The target is a PadR family transcriptional regulator from a Candidatus Aenigmatarchaeota archaeon.

Target sequence: MQRPHERLKRKIEKENLWLFILSVLERNNNLTGAEIKQRLLEDFSLRIGTVTSYKVLYLLERGGYVKKERNKKTYSITIEGKKELKRGTSLLGEYNRILKHRIKVKRT

Starting binder sequence: MSAHYRRVLTTLINRADSLEKRAALHSDDFADQAAKIRKAIERLKARLADAKMTQKQGNDSISDTADEVLKAQYDFDQRFGAGADPPDSD

This is the structural model for those sequences.
């Protein structure tokens, strides 16, 4: 019994968790996986399973978007991660403009 | 042992079981890898049951074991294609 925009929100969050993780790390670098999970809850009200979050972090590391420091088990965002975050947020902005059709253009 | 630790362990065990079943169709090398991650999960279970362990030590142990399981899953998926993830009980 979910309204369409609520389903959209859930799909963005669950299938694009990388956006939220990179946003957390851009704001506060060098966090453990547990700290990232806590920041997702605090900053976005986003409750994510522990293994799911480690899976996304592993894939981000394989892609070169985050770097893990083994000694402290902390993650940091890379230059490529910052670029990818910007590309992702820009893409969301592009669809916002397209879907509004007749864009009210005052961005000042 | 906390409910959170039990849910994490269940999720990791389910991933290891899924990998073992899929590996049995393809390669003895991955069967050995599945056995190794099952042993790592059993060590994690014993460590998380230790009443003297701090929350940081528990989180670090989960991180290390999750890396092992997820690396094995990634390596298998690269060779044989990804399957659906088991549910995350946490």
């Amino acid at each position: 019994m979910q309204r369409p925009h609520e389903r959209l929100k859930r799909k963005i969050e669950k299938e694009n968790l990388w956006l939220f993780i990179l946003s957390v790390l851009e704001r506060n670098n060098n966090l453990t996986g547990a700290e990232i999970k806590q920041r997702l809850l605090e900053d976005f009200s986003l409750r994510i399973g522990t293994v799911t979050s480690y899976k996304v972090l592993y894939l981000l590391e394989r892609g070169g978007y985050v770097k893990k420091e083994r000694n402290k088990k902390t993650y940091s965002i890379t230059i490529e991660g910052k670029k990818e975050l910007k590309r992702g947020t820009s893409l969301l902005g592009e669809y916002n403009r397209i879907l509004k059709h007749r864009i009210k253009v005052k961005r000042t | 042992m906390s409910a959170h630790y039990r849910r994490v362990l269940t999720t990791l065990i389910n991933r290891a079981d899924s990998l073992e079943k899929r590996a049995a169709l393809h390669s003895d090398d991955f069967a050995d890898q599945a056995a190794k991650i099952r042993k790592a999960i059993e060590r994690l279970k014993a460590r998380l049951a230790d009443a003297k362990m701090t929350q940081k030590q528990g989180n670090d142990s989960i991180s290390d074991t999750a890396d092992e399981v997820l690396k094995a899953q990634y390596d298998f998926d690269q060779r044989f294609g990804a399957g659906a993830d088991p549910p995350d009980s946490d």

Every structure described here, and every gain, loss or tie in binding, is a computational estimate rather than a measurement.

The first design makes N59W/D88K in the starting binder, our baseline. N59, in helix 3, only grazes target A34 and Y54, while loop residue D88 lies against target G49 and T52 and hydrogen-bonds to the backbone of V51 and to both backbone and side chain of T52. The predicted verdict is a severely impaired binder, with no reliable placement on the target. Lysine cannot accept hydrogen bonds as aspartate does, which is a plausible cause, though the bulky tryptophan may also contribute.

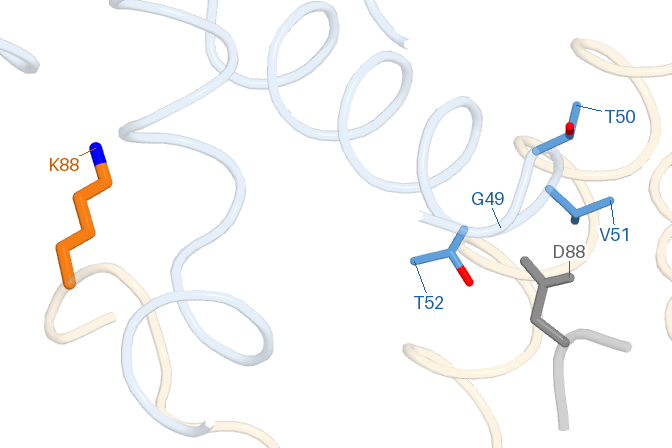
D88K, laid onto the baseline's pose near target G49, T50, V51 and T52, with the old side chain gray, the new one orange and target residues blue. Dashes in these pictures mark polar contacts in a single prediction; a bond that most other predictions lack is treated as absent in the text.

Next comes T11S/L70N. Binder T11, in helix 1, touches target V51, and L70, in helix 3, rests against target Y54 and K55. Set against the baseline, the variant's computed binding is far inferior, and its position on the target is uncertain. Serine gives up a methyl group and asparagine makes a greasy side chain polar, so either could weaken the nonpolar contact.

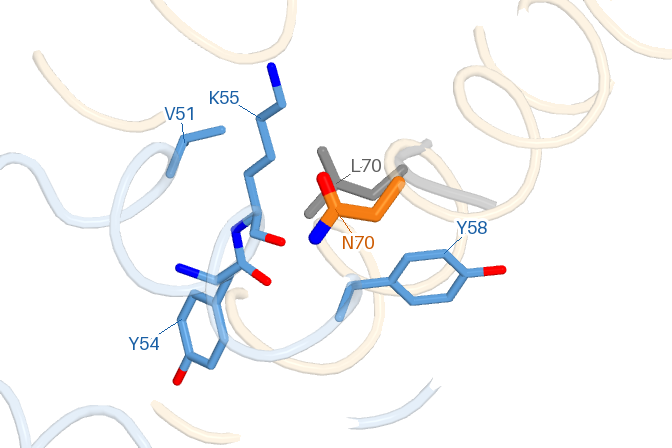
L70N, laid onto the baseline's pose beside target V51, Y54, K55 and Y58.

I62V shortens a helix 3 residue that just brushes target T50 and Y54. I flag it as probably much looser than the baseline, since the prediction no longer settles on a complex. Such faint contacts do not explain so large a loss; perhaps the isoleucine supports the binder's own fold.

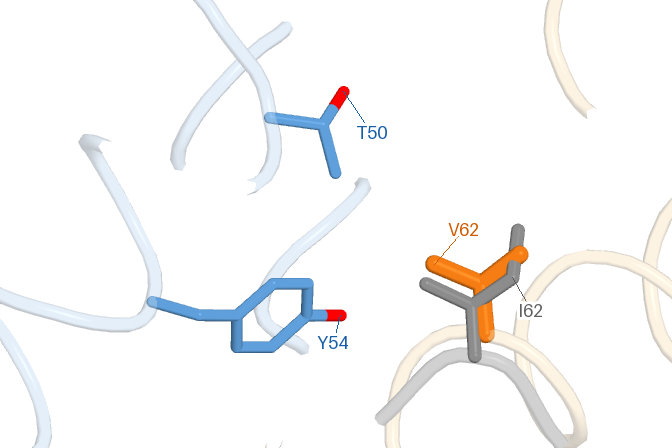
I62V with target T50 and Y54.

D60E/D67Y changes two acids in helix 3. D60 leans on target K73, and D67 forms a salt bridge with target K68. As I read the prediction, this is a non-event for binding. E60 still meets K73, and Y67 now lies against target Y58, but the salt bridge is gone, as is a hydrogen bond from binder S63 to K68. The new aromatic contact may offset the polar losses. Neither substitution is kept.

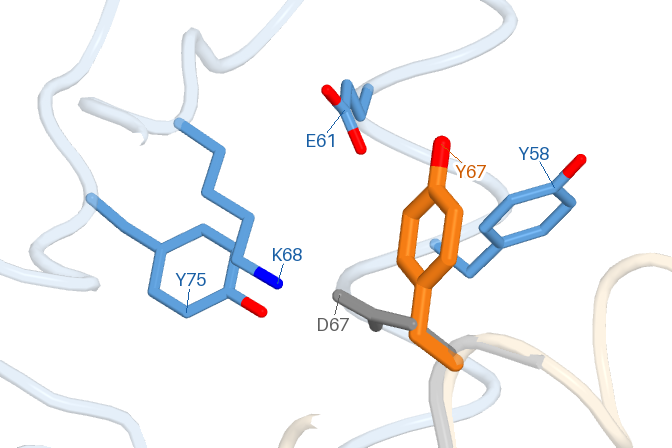
D67Y among target Y58, E61, K68 and Y75.

S63A/L70E also stays within helix 3. Besides its hydrogen bond to target K68, S63 touches target Y54, a neighbor it shares with binder L70. Toward this target, the pair is predicted to be strongly unfavorable, and no dependable bound arrangement emerges. Alanine cannot make the hydrogen bond, and glutamate puts a charge where leucine covered a ring. Both polar replacements of L70 have now accompanied large losses, although neither came alone.

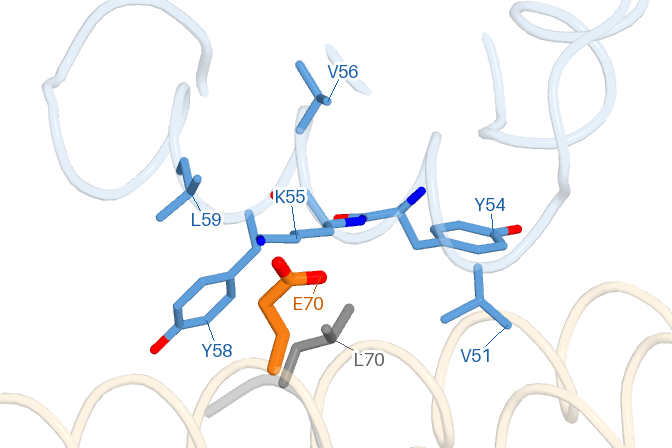
L70E, laid onto the baseline's pose near target V51, Y54, K55, V56, Y58 and L59.

In L12V/S63T, the helix 1 leucine that contacts target V51 is shortened, and the serine beside target Y54 and K68 gains a methyl group. The computed verdict is greatly reduced binding, with no trustworthy complex. Both new side chains branch at the beta carbon, which helices tend to disfavor, and valine has less reach than leucine. Their effects cannot be separated.

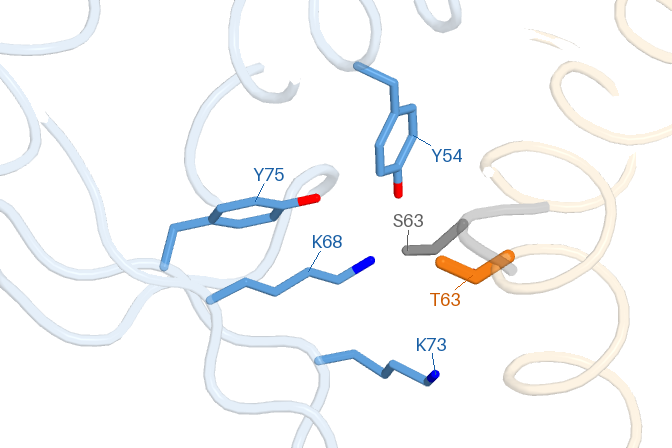
S63T with target Y54, K68, K73 and Y75.

L12A changes that same leucine against target V51 on its own. The prediction enters it as a badly impaired binder that cannot be placed with confidence. Here the loss belongs to a single position. Leucine's nonpolar bulk probably covers V51, braces the binder's helices, or both, which would also fit the result with valine.

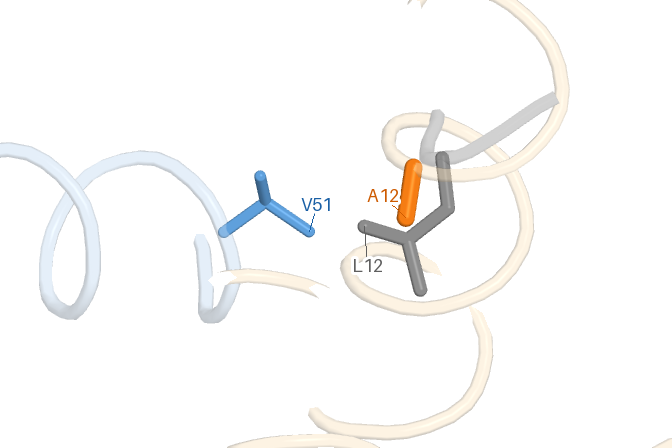
L12A, laid onto the baseline's pose next to target V51.

A35R/A84E adds charges to the binder in helix 2 and in the loop after helix 3, where neither alanine has a steady contact with the target. Compared with the baseline, its modelled binding is superior. The new side chains make no steady contact either; elsewhere, binder L70 picks up target Y58 and binder D90 slips off target G49. These shifts do not clearly explain the gain, which may be indirect. Both substitutions enter the baseline.

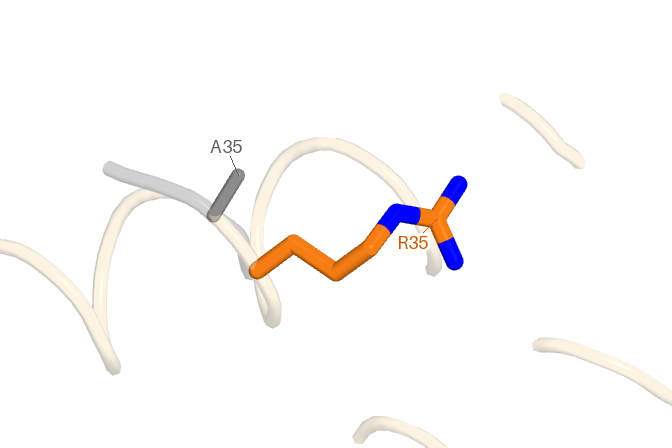
A35R, with no target residue close enough to be drawn.

D60E/D85E lengthens two binder acids: D60 beside target K73, and loop residue D85, which lies along target K55 and forms a salt bridge with it. I flag this design as probably looser than the baseline in the prediction. Both glutamates retain the old interactions, so the contacts offer no explanation. D60E was tolerated in an earlier pair, which points tentatively to position 85, where a longer, more flexible acid may fit less well.

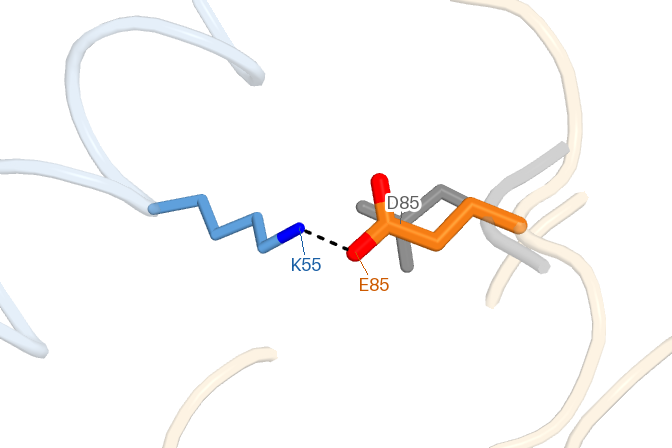
D85E with target K55.

D60E/D85S repeats the substitution beside target K73 and puts serine in place of the aspartate paired with target K55. I read the computed result as a large loss for binding, with no convincing placement of the binder. The only difference from the previous design is serine instead of glutamate at 85, so removing the charge opposite K55 seems to cost more than lengthening the side chain. The baseline stands.

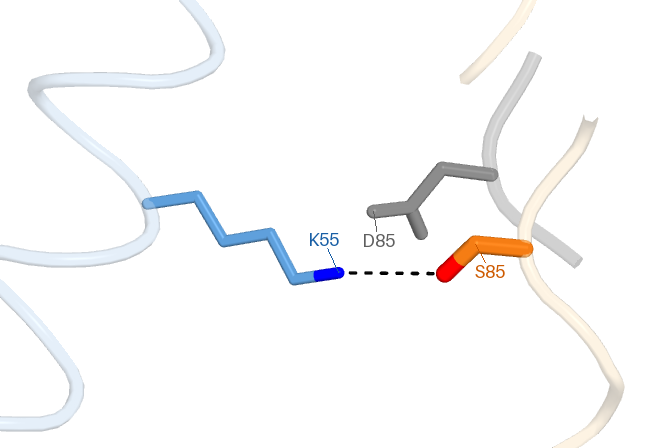
D85S with target K55.

S63E acts alone on the helix 3 serine that touches target Y54 and hydrogen-bonds to target K68. Its predicted effect on binding is favorable. E63 keeps the Y54 contact, forms a salt bridge with K68, reaches target K73 and hydrogen-bonds to target Y75. Meanwhile, binder D90 regains target G49 and binder L70 loses target Y58. A long acid probably suits this spot because it can reach the lysines and tyrosine on the target's strands. S63E joins the baseline.

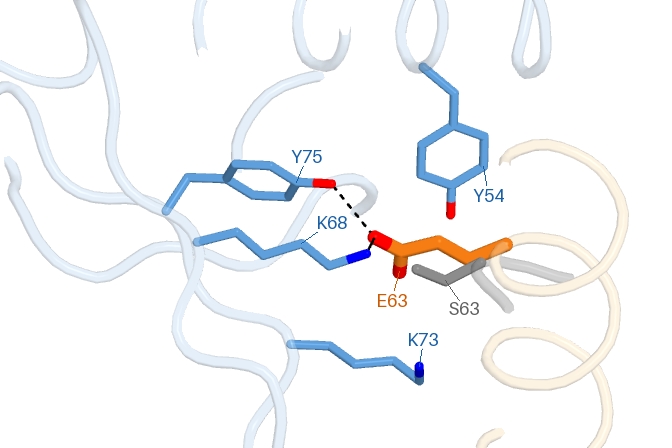
S63E with target Y54, K68, K73 and Y75.

R15Y/D85N alters two binder residues near target K55. R15, in helix 1, touches target V51 and in this baseline hydrogen-bonds to target T52, but its positive charge sits close to that of K55; D85 supplies the salt bridge. The verdict from the prediction is sharply reduced binding, and the binder has no well-defined position. Any relief of repulsion appears to be outweighed. Losing the charge at 85 fits the serine result, though replacing the arginine could hurt too.

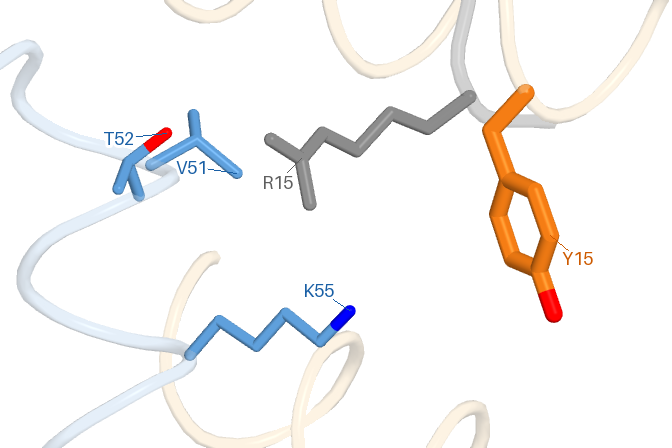
R15Y, laid onto the baseline's pose near target V51, T52 and K55.

E63S/L70F undoes the glutamate that engages target Y54, K68, K73 and Y75, and enlarges the leucine against target Y54 and K55. This variant goes down as an equivalent binder by computation. S63 keeps only the Y54 contact and a hydrogen bond to K68, whereas F70 spreads across target V51, Y54, K55 and Y58, and binder I62 settles against Y54. Since serine was predicted to be weaker than glutamate at 63, phenylalanine probably makes up the difference with its broader nonpolar surface. The baseline keeps E63 and L70.

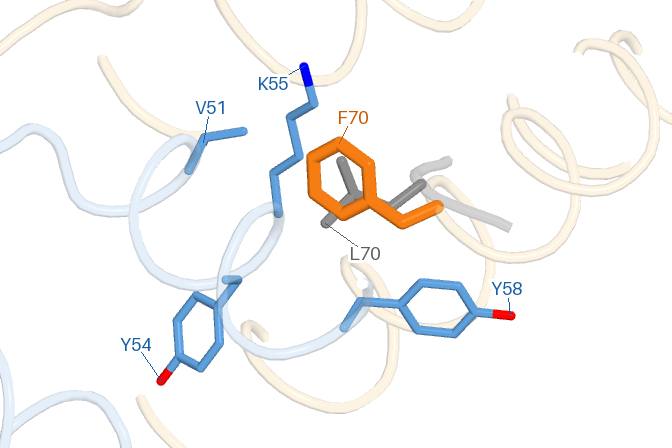
L70F with target V51, Y54, K55 and Y58.

L12M/E63N replaces the leucine on target V51 and the glutamate bridging to target K68. Measured against the baseline only in prediction, its binding is far inferior, with no credible bound arrangement. Asparagine is shorter than glutamate and uncharged, while methionine is nonpolar but differs from leucine in shape and flexibility. Either may be responsible, although every change at 12 has come with a large loss.

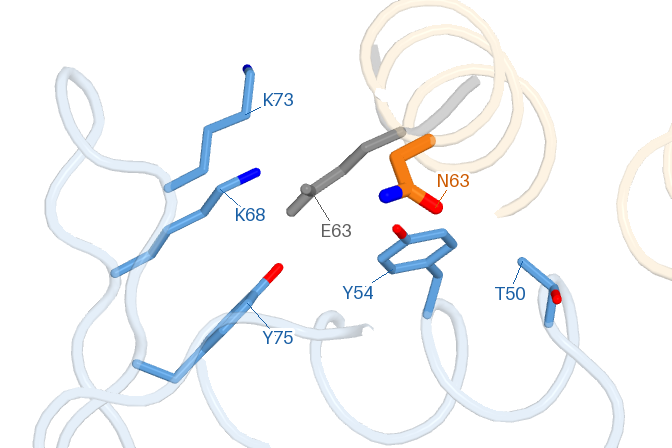
E63N, laid onto the baseline's pose near target T50, Y54, K68, K73 and Y75.

T11S/A34V trims the binder threonine that touches target V51 and enlarges a helix 2 alanine with no steady target contact. I flag it as predicted to be tighter than the baseline. S11 still touches V51, and V34 makes no lasting contact. Elsewhere, binder Y74 gains a hydrogen bond to target R62, and binder D88 closes up against V51. A small adjustment in how the binder sits may be the reason, but neither substitution can claim it alone. Serine is evidently tolerated at 11, which casts more suspicion on L70N in the earlier pair. Both substitutions are carried forward.

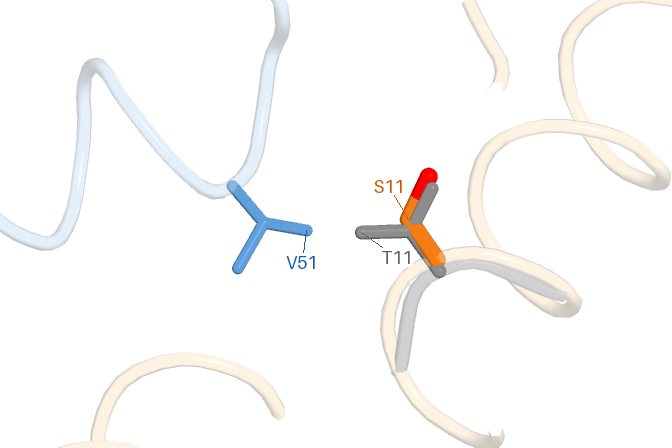
T11S with target V51.

Y74F/D90T changes both helix 3 and the binder's last residue. Y74 lies against target Y58, L59 and R62 and hydrogen-bonds to R62. D90 forms a salt bridge with target K37, touches target G49 and T50, and hydrogen-bonds to T50, including its backbone. To my eye, the computed outcome is a loss for binding. F74 keeps the same neighbors without the hydrogen bond, and T90 shifts to target R47 and I48, abandoning the aspartate's interactions. Binder D88 also loses its bond to the T50 backbone and some contact with target T52. A loosened tail is a likely cause, though the missing hydroxyl may add to it.

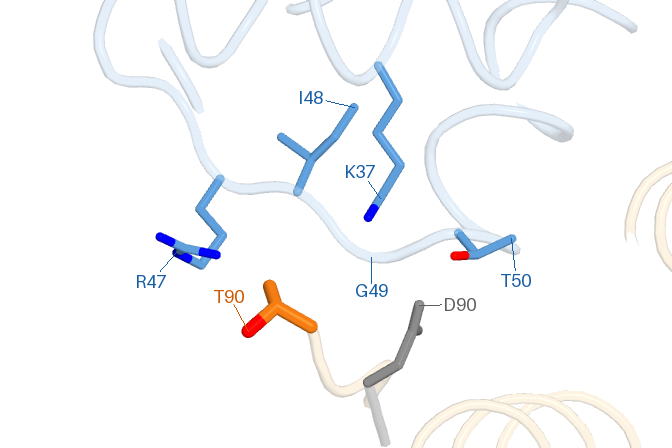
D90T with target K37, R47, I48, G49 and T50.

R47A removes a charge from the binder's helix 2, at a position with no steady target contact. The prediction shows essentially no effect on binding. Alanine stays clear of the target too, which probably accounts for the tie, and the substitution is not kept.

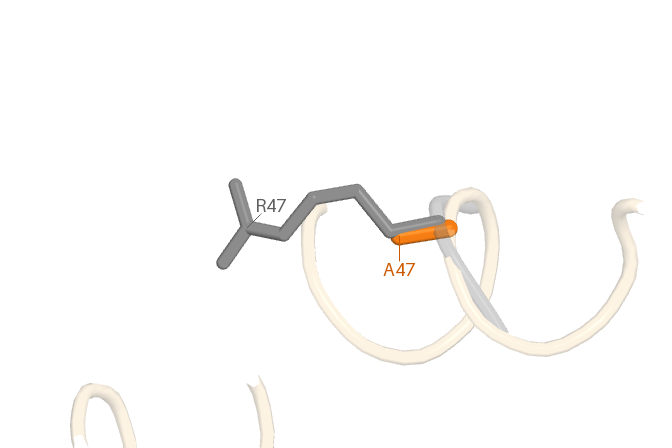
Binder substitution R47A, with no target residue close enough to be drawn.

The best design overall carries T11S/A34V/A35R/S63E/A84E. It is predicted to bind far better than the starting binder, with a confidently modelled interface.

Final binder sequence: MSAHYRRVLTSLINRADSLEKRAALHSDDFADQVRKIRKAIERLKARLADAKMTQKQGNDSIEDTADEVLKAQYDFDQRFGAGEDPPDSD

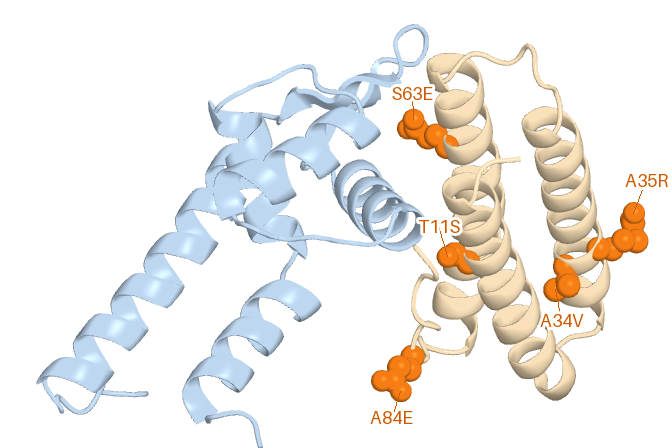
The final complex, with the target pale blue, the binder pale orange and the side chains that differ from the start shown as orange spheres.

For this target, the predictions favor nonpolar contact along one target helix, flanked by acids. Binder V8 meets target T50, while S11, L12 and R15 gather around V51, with leucine preferred at 12. Binder A66, L70, K71 and Y74 cover the stretch from target Y54 to R62. Position 70 appears to want a large nonpolar side chain, leucine or phenylalanine, and tyrosine at 74 offers both a ring and a hydrogen bond.

The target's lysines call for negative partners. Binder D60, E63, D64 and D67 face target K68 and K73, and glutamate at 63 is the one predicted gain traced to a single substitution. In the tail, the predictions favor keeping aspartates: D85 for target K55, D88 for the backbone from T50 to T52, and D90 for K37 and T50.

They argue against shrinking binder L12 or I62 and, less firmly because the evidence comes from paired substitutions, against polar residues at 70 or neutralizing or reversing the tail's charges. Positions away from the interface also deserve attention, since the changes at 35 and 84 together improve predicted binding without any steady contact of their own.